# Mutating a minibinder against subunit D of 1,2-phenylacetyl-CoA epoxidase

The site examined on subunit D of 1,2-phenylacetyl-CoA epoxidase consisted mostly of loops, where nonpolar side chains lay among hydroxyls, a carboxylate and exposed backbone. A binder had to cover the nonpolar surface without leaving buried polar groups unpaired. All structures and binding outcomes here were computed, and none was checked by experiment.

Target sequence: MDVSKLNEKEKAVYDALAKVIDPELGVSLIDLGLIYKIDVDDQGVCKINWTLTTMGCPIIDVLTGSIYEAAMSIDGIKKCETKLVYYPQWTPDKMSREARMLLGIHL

Starting 84-residue minibinder: GIRFLLRRIRRLPNGNLLVYMEFEMERKDGTLGIIRYTAEVSKDADGFVDAPIRLENPDPDITDEIFEEMYWQAIMSAVKAWRQ

The two are predicted to dock like this:
Amino acid sequence: MDVSKLNEKEKAVYDALAKVIDPELGVSLIDLGLIYKIDVDDQGVCKINWTLTTMGCPIIDVLTGSIYEAAMSIDGIKKCETKLVYYPQWTPDKMSREARMLLGIHL
Amino acid sequence: GIRFLLRRIRRLPNGNLLVYMEFEMERKDGTLGIIRYTAEVSKDADGFVDAPIRLENPDPDITDEIFEEMYWQAIMSAVKAWRQ
């Protein structure tokens, strides 16, 4: 996702998602590289594609709800549609440098 | 796809985690195979992680791309376990 191309509402959603923490890893969804797409149309419909660090994750419902609430907290968002996707495959190099340092992983 | 399953993690005396994994794949002949493997996940003092893999049953249809998925799924399962 190219952050420089986000419109004003998409950027606000992005900033809200940066505060949503994966409870298994203690790192934000943005820093983990788990948010693949944020799209807010002129009707206030927000569409978010997101993924997981491991398959079979037991907290999918918790993360889905947190993503939804973060998006709906932004003025001008009327509806939020989240989509869990598995392509492209998530890899640790999608994490920010800060996330890798927090988790103690070098690539 | 959503085919990887964490079966078990065992903490070894040397501090490494032995991660037991399985996944389902479609073979070239169209049949489904369940692949089971272990990975011994280690992290050195500089933070470099390694996960040597041992297959319980070798399968010639495992590609390099599938093997890379196996590797990272085991590593991230171990990272989650270290934080618990």
């Amino acid at each position: 996702m190219d952050v420089s191309k986000l419109n004003e509402k998409e950027k606000a959603v992005y900033d809200a998602l940066a505060k949503v923490i994966d409870p298994e890893l203690g790192v934000s969804l943005i820093d983990l590289g788990l948010i693949y797409k944020i799209d807010v149309d002129d009707q206030g419909v927000c569409k978010i594609n997101w993924t997981l660090t491991t398959m079979g994750c037991p907290i999918i419902d918790v993360l889905t709800g947190s993503i939804y609430e973060a998006a709906m907290s932004i003025d001008g968002i009327k509806k939020c549609e989240t989509k869990l996707v598995y392509y492209p495959q998530w890899t640790p190099d999608k994490m920010s440098r800060e996330a890798r340092m927090l988790l103690g992983i070098h690539l | 796809g959503i085919r990887f399953l964490l079966r078990r993690i065992r903490r070894l005396p040397n501090g490494n985690l032995l991660v037991y994994m399985e996944f389902e794949m479609e073979r070239k002949d169209g049949t489904l195979g369940i692949i089971r493997y272990t990975a011994e996940v280690s992290k050195d003092a500089d933070g470099f992680v390694d996960a040597p893999i041992r297959l319980e049953n070798p399968d010639p249809d495992i590609t390099d791309e599938i093997f890379e998925e196996m590797y990272w799924q085991a590593i991230m399962s171990a990272v989650k376990a270290w934080r618990q």

In the starting model, the binder's helix ran across the site, from Glu69 beside target Gln89 to Lys80 and Arg83 beside target Leu25. Its strands met target Met55 through Phe4 and target His106 through Phe48. A script chose the mutations, and each variant was compared with the baseline, the best design up to that point.

## E69Q+Q73R

With E69Q+Q73R, predicted binding came out weaker than for the baseline, and the mutations were dropped. In the binder's helix, Glu69 had rested against target Gln89, and Gln73 had hydrogen-bonded to the backbone of target Met55. The variant could not be placed reliably on the target. Arginine may have been too long to preserve that bond, although the two mutations were not separated.

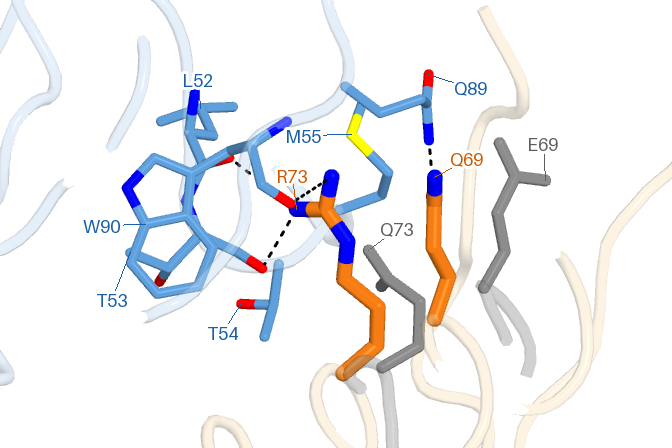
Q73R and E69Q near target Thr54, Met55 and Gln89, with old side chains in gray, new ones in orange and target residues in blue. Only one of the repeated predictions is pictured each time, with dashes for its possible hydrogen bonds; the discussion ignores those that don't recur across predictions.

## E69F+M76I

Of the baseline and the E69F+M76I variant, the variant was predicted to be the far better binder. On the helix, Phe69 kept the contact with target Gln89 and also reached Met55. Ile76 retained methionine's contacts with target Leu25 and Trp90 and added Thr54. On the first strand, binder Phe4 gained target Gly56, and binder Arg7 formed hydrogen bonds to the backbone of Met55 and Gly56.

An aromatic ring plausibly suited the methionine better than a carboxylate had, and the less flexible isoleucine may have fitted more snugly. Neither could be credited alone, and both entered the baseline.

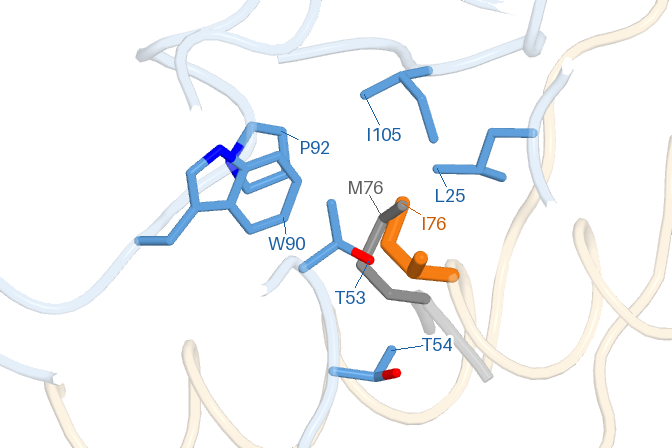
M76I among target Leu25, Thr54 and Trp90.

## F4S+F48S

F4S+F48S likely made a far poorer binder than the baseline. On the first strand, Ser4 still touched target Met55 but no longer Gly56. On the fourth, Ser48 hydrogen-bonded to target His106, where the ring had lain. Binder Val49 also lost target Gly104, and binder Ile76 lost Leu25. The new bond apparently could not make up for the surface the rings had covered.

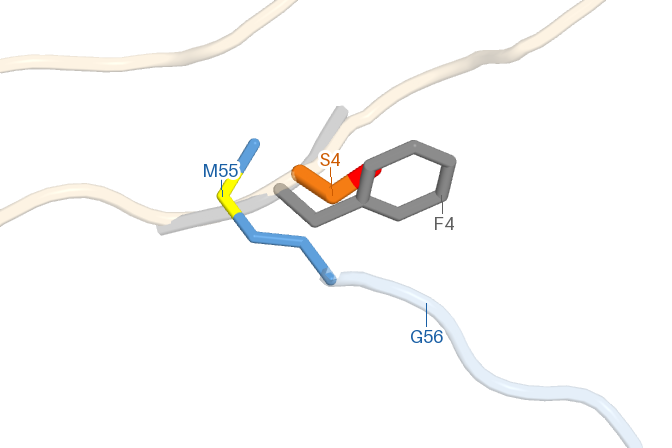
F4S beside target Met55 and Gly56.

## F48Q+K80N

With F48Q+K80N, computed binding was far weaker than for the baseline, and no dependable complex emerged. Binder Phe48 had covered target His106. Lys80, on the helix, had lain against target Glu24 and Leu25, forming a salt bridge with Glu24 and hydrogen bonds with Thr53 and Thr54. Short, neutral asparagine was unlikely to reproduce that network, though the missing ring may also have mattered.

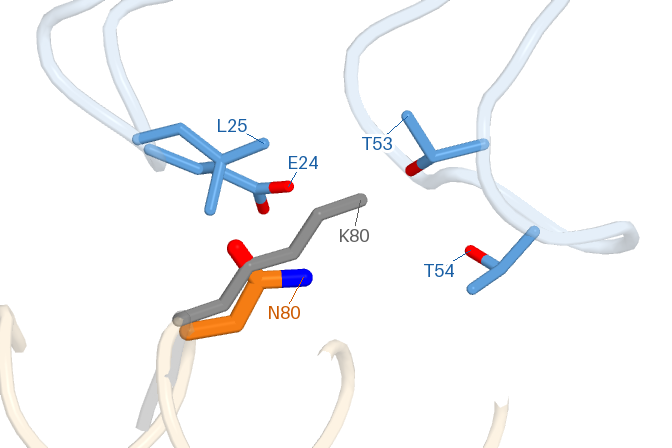
K80N with target Glu24, Leu25, Thr53 and Thr54.

## F23G+K80E

Between the baseline and F23G+K80E, the prediction favored the baseline by a wide margin. The variant's position on the target was uncertain. Glutamate at binder position 80 would have faced target Glu24 with a like charge. Glycine removed the contact of binder Phe23 with target Met55 and may also have loosened the second strand.

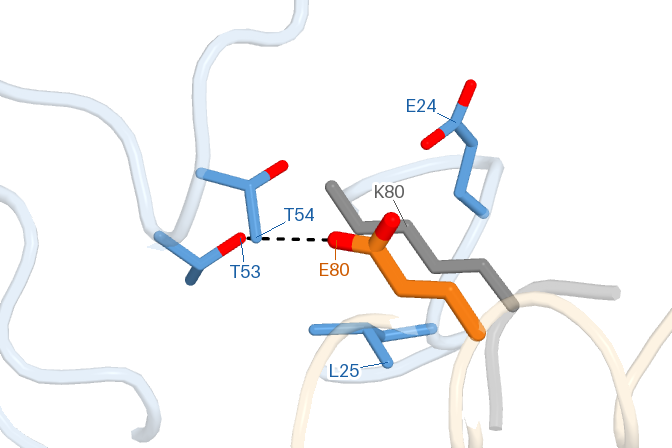
K80E near target Glu24, Thr53 and Thr54.

## M21Y+I76Y

M21Y+I76Y was expected to bind far more poorly than the baseline and gave no trustworthy binding geometry. Binder Met21, on the second strand, had only grazed target Met55, whereas Ile76 had sat among target Leu25, Thr54 and Trp90. Tyrosine may have overfilled that space or buried an unpaired hydroxyl, but crowding at position 21 was also possible.

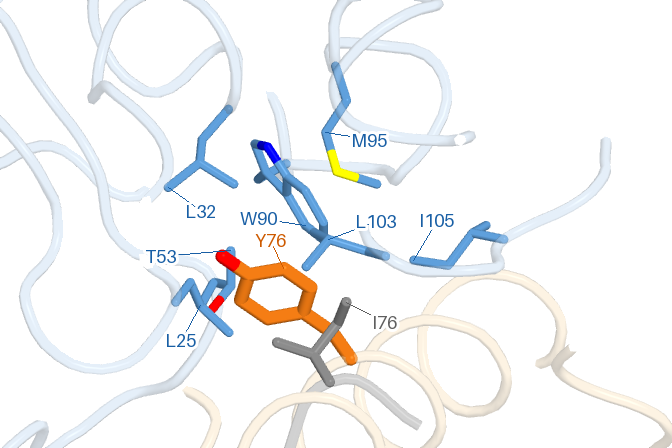
I76Y amid target Leu25, Trp90, Leu103 and Ile105.

## F23W+F69Q

With F23W+F69Q, modelled binding fell far below that of the baseline. Binder Trp23 made no lasting target contact, and Gln69 touched only target Gln89, so both positions lost Met55. Binder Arg7 also lost its hydrogen bonds to the Met55 and Gly56 backbone. New contacts appeared along target Gly104 to His106, suggesting a shift toward that edge of the site.

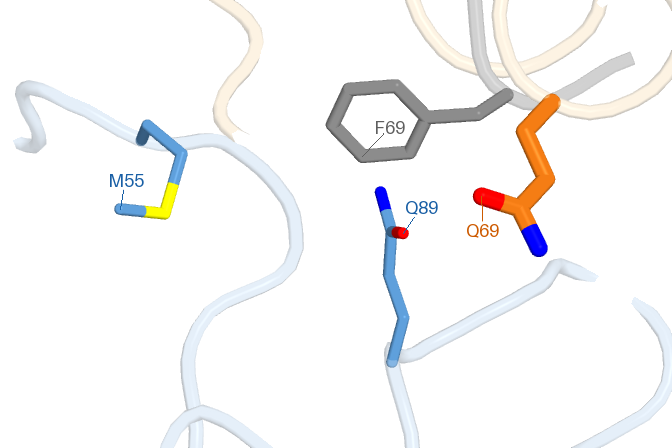
F69Q beside target Met55 and Gln89.

## F4L+W72P

Of the baseline and F4L+W72P, the baseline was by far the better predicted binder. Binder Leu4 retained target Met55 but lost Gly56. On the helix, Trp72 had spanned target Pro92, Ile105 and Leu107, while proline reached only Pro92. Binder Ile75 picked up Ile105, but Ile76 lost Leu25. Proline lacks a backbone NH, so it may have distorted the helix as well as covering less surface.

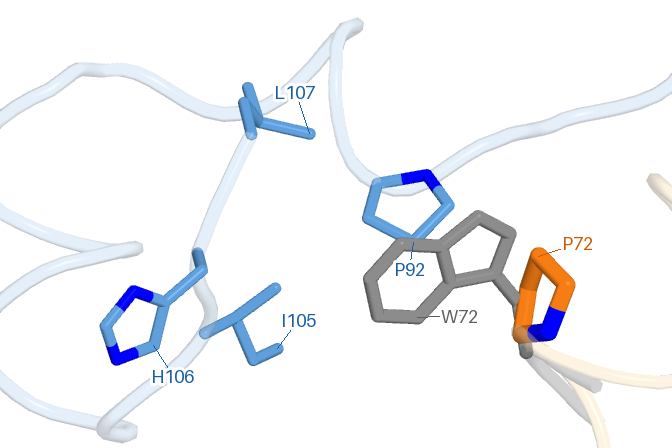
W72P near target Pro92, Ile105 and Leu107.

## I76V+V79Q

I76V+V79Q likely yielded a poorer binder than the baseline. Binder Val76 kept the same target neighbors as isoleucine. One helical turn along, Gln79 stayed against target Leu103 and hydrogen-bonded to its backbone, but gave up valine's contact with Leu25. A polar amide was probably a worse match for these leucines, although the smaller residue at position 76 could have contributed.

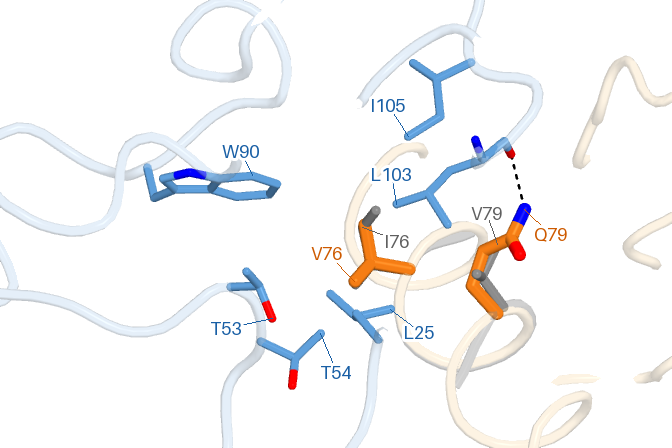
I76V and V79Q near target Leu25, Trp90 and Leu103.

## R7A+F69L

With R7A+F69L, binding was predicted to be far weaker than for the baseline. Binder Ala7 could not replace arginine's hydrogen bonds to the target Met55 and Gly56 backbone. Leu69 touched target Gln89 but missed Met55, as glutamate and glutamine had, suggesting that nonpolar character alone was insufficient. Binder Phe4, Phe23 and Phe48 also lost contacts, despite gains elsewhere along target Gly104 to His106.

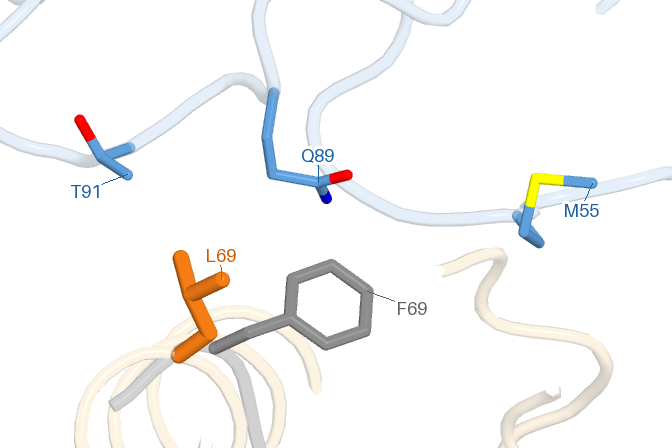
F69L with target Met55, Gln89 and Thr91.

## F48I+R83Y

Of the baseline and F48I+R83Y, the baseline was computed to bind far better, and the variant found no convincing placement. Binder Arg83, near the helix end, had lain against target Leu25 and hydrogen-bonded to the backbone of Glu24 and Leu25. Tyrosine could hardly mimic a guanidinium's spread of donors, and isoleucine at position 48 offered target His106 no flat ring. Either loss could have been responsible.

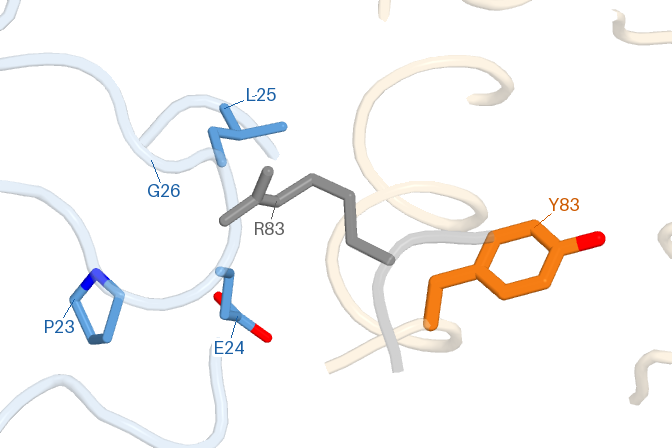
R83Y near target Glu24, Leu25 and Gly26, with the variant superimposed on the earlier design's pose.

## I75M+I76V

I75M+I76V was likely on par with the baseline, which was retained. On the helix, Met75 made fuller contact with target Ile105 than isoleucine had, while binder Trp72 lost that residue. Val76 kept target Thr54 and Trp90 but lost Leu25. Gains and losses may have cancelled. The tolerance of valine here pointed tentatively to V79Q as the costlier mutation in I76V+V79Q.

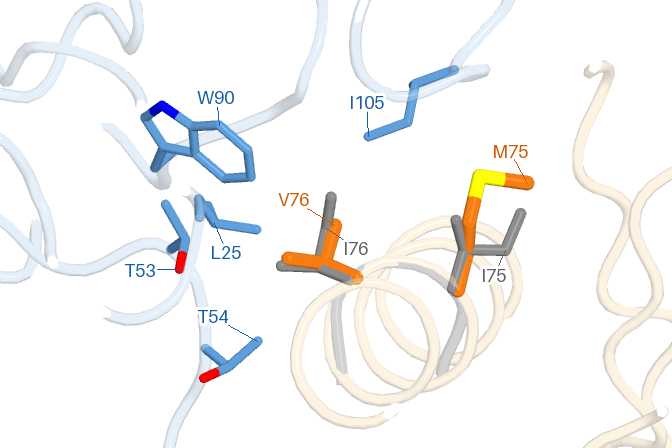
I76V and I75M near target Leu25, Trp90 and Ile105.

## Y37F+P52Y

With Y37F+P52Y, predicted binding came out stronger than for the baseline, and both mutations were carried forward. Binder positions 37 and 52, on the third and fourth strands, had no persistent target contact before or after. Binder Gln73 lost its close packing with target Met55 but hydrogen-bonded to that residue's backbone. The contacts did not explain the gain, which may have arisen within the binder's own fold.

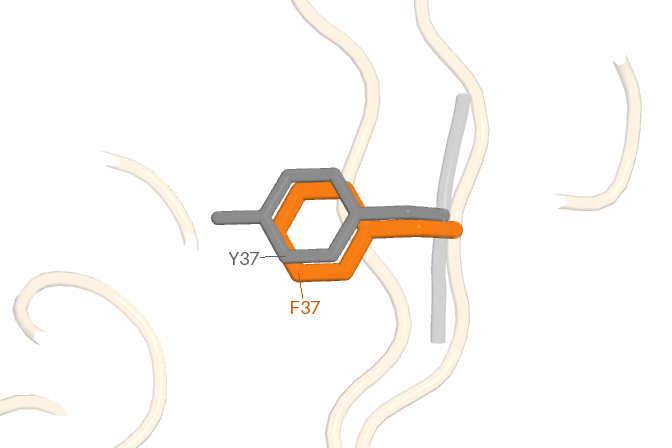
Y37F, with no target residue near enough to be drawn.

## F69I+W72H

Between the new baseline and F69I+W72H, the baseline was the much stronger predicted binder. Binder Ile69 retained only target Gln89, and His72 only target Pro92. Binder Phe4 came away from target Met55 and Gly56, and Arg7 lost its bond to Met55. New contacts from binder Ile2, Arg3 and Ile75 evidently did not compensate. Both replacements seemed too small to bridge the residues their predecessors had spanned.

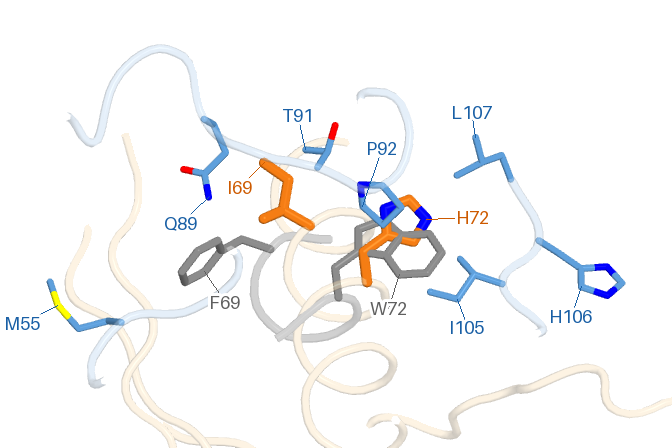
W72H and F69I near target Met55, Gln89, Pro92, Ile105 and Leu107.

## Q73M+K80R

Q73M+K80R likely made a far poorer binder than the baseline, with no well-defined complex. Binder Gln73 had rested on target Thr54 and hydrogen-bonded to the backbone of Thr53 and Met55, bonds that methionine could not supply. Arg80 preserved the positive charge, but its broader tip may not have fitted between target Glu24 and the threonines.

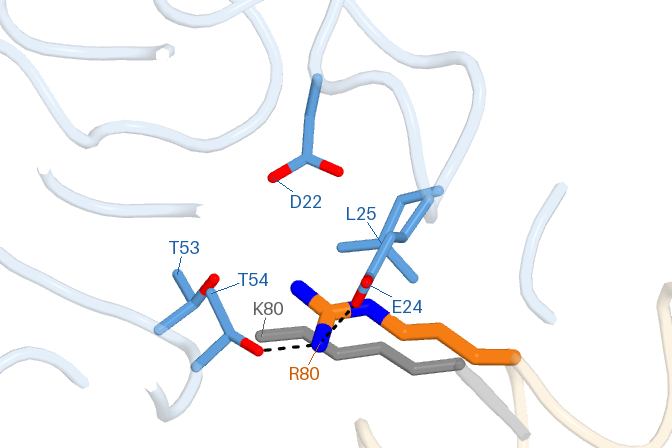
K80R among target Asp22, Glu24, Thr53 and Thr54.

## F4K+Q73M

With F4K+Q73M, expected binding was far weaker than for the baseline, and the binder could not be positioned with confidence. Lysine put a charge where binder Phe4 had covered target Met55 and Gly56, while Met73 again lacked an amide for the target backbone. The recurrence cast suspicion on Q73M, though it was never tested alone.

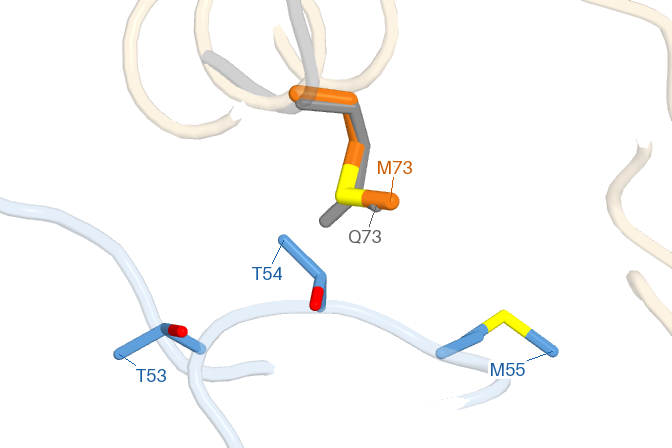
Q73M beside target Thr53, Thr54 and Met55.

## The resulting design

The best design overall carried Y37F+P52Y+E69F+M76I. It was predicted to bind far better than the starting design, with a confidently modelled interface.

Final sequence: GIRFLLRRIRRLPNGNLLVYMEFEMERKDGTLGIIRFTAEVSKDADGFVDAYIRLENPDPDITDEIFEFMYWQAIISAVKAWRQ

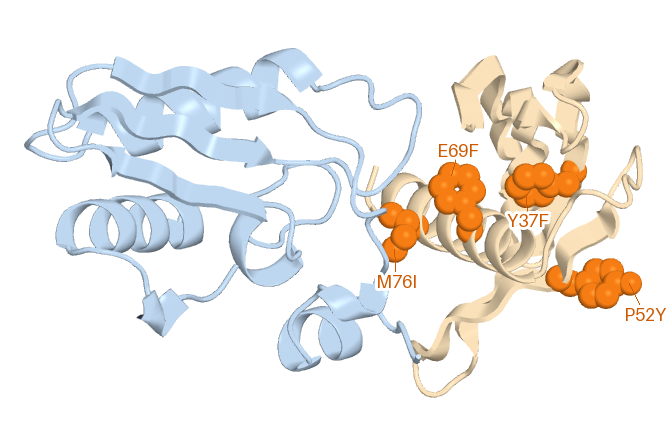
The whole final complex, with the target in pale blue, the binder in pale orange and side chains that differ from the start as orange spheres.

## What the predictions favored

Because mutations came in pairs, preferences at single positions remained inferences. Around target Met55, the predictions favored phenylalanines at binder positions 4, 23 and 69, with Arg7 and Gln73 supplying hydrogen bonds to the loop's backbone. Toward the target's C-terminus, they favored a large aromatic, Trp72, across Pro92, Ile105 and Leu107, and Phe48 against His106, with the backbone of binder Val49 bonded to target Gly104.

Beside target Leu25, compact branched side chains suited binder positions 76 and 79. Lys80 served target Glu24, Thr53 and Thr54, while Arg83 bonded to the backbone of Glu24 and Leu25.

The predictions argued against shrinking the interface aromatics, enlarging position 23 or 76, making position 79 polar, putting proline in the helix, or replacing Arg7, Gln73, Lys80 or Arg83. Even the variant that kept a positive charge at position 80 fared poorly, suggesting that the shape and reach of the polar groups mattered along with their charge.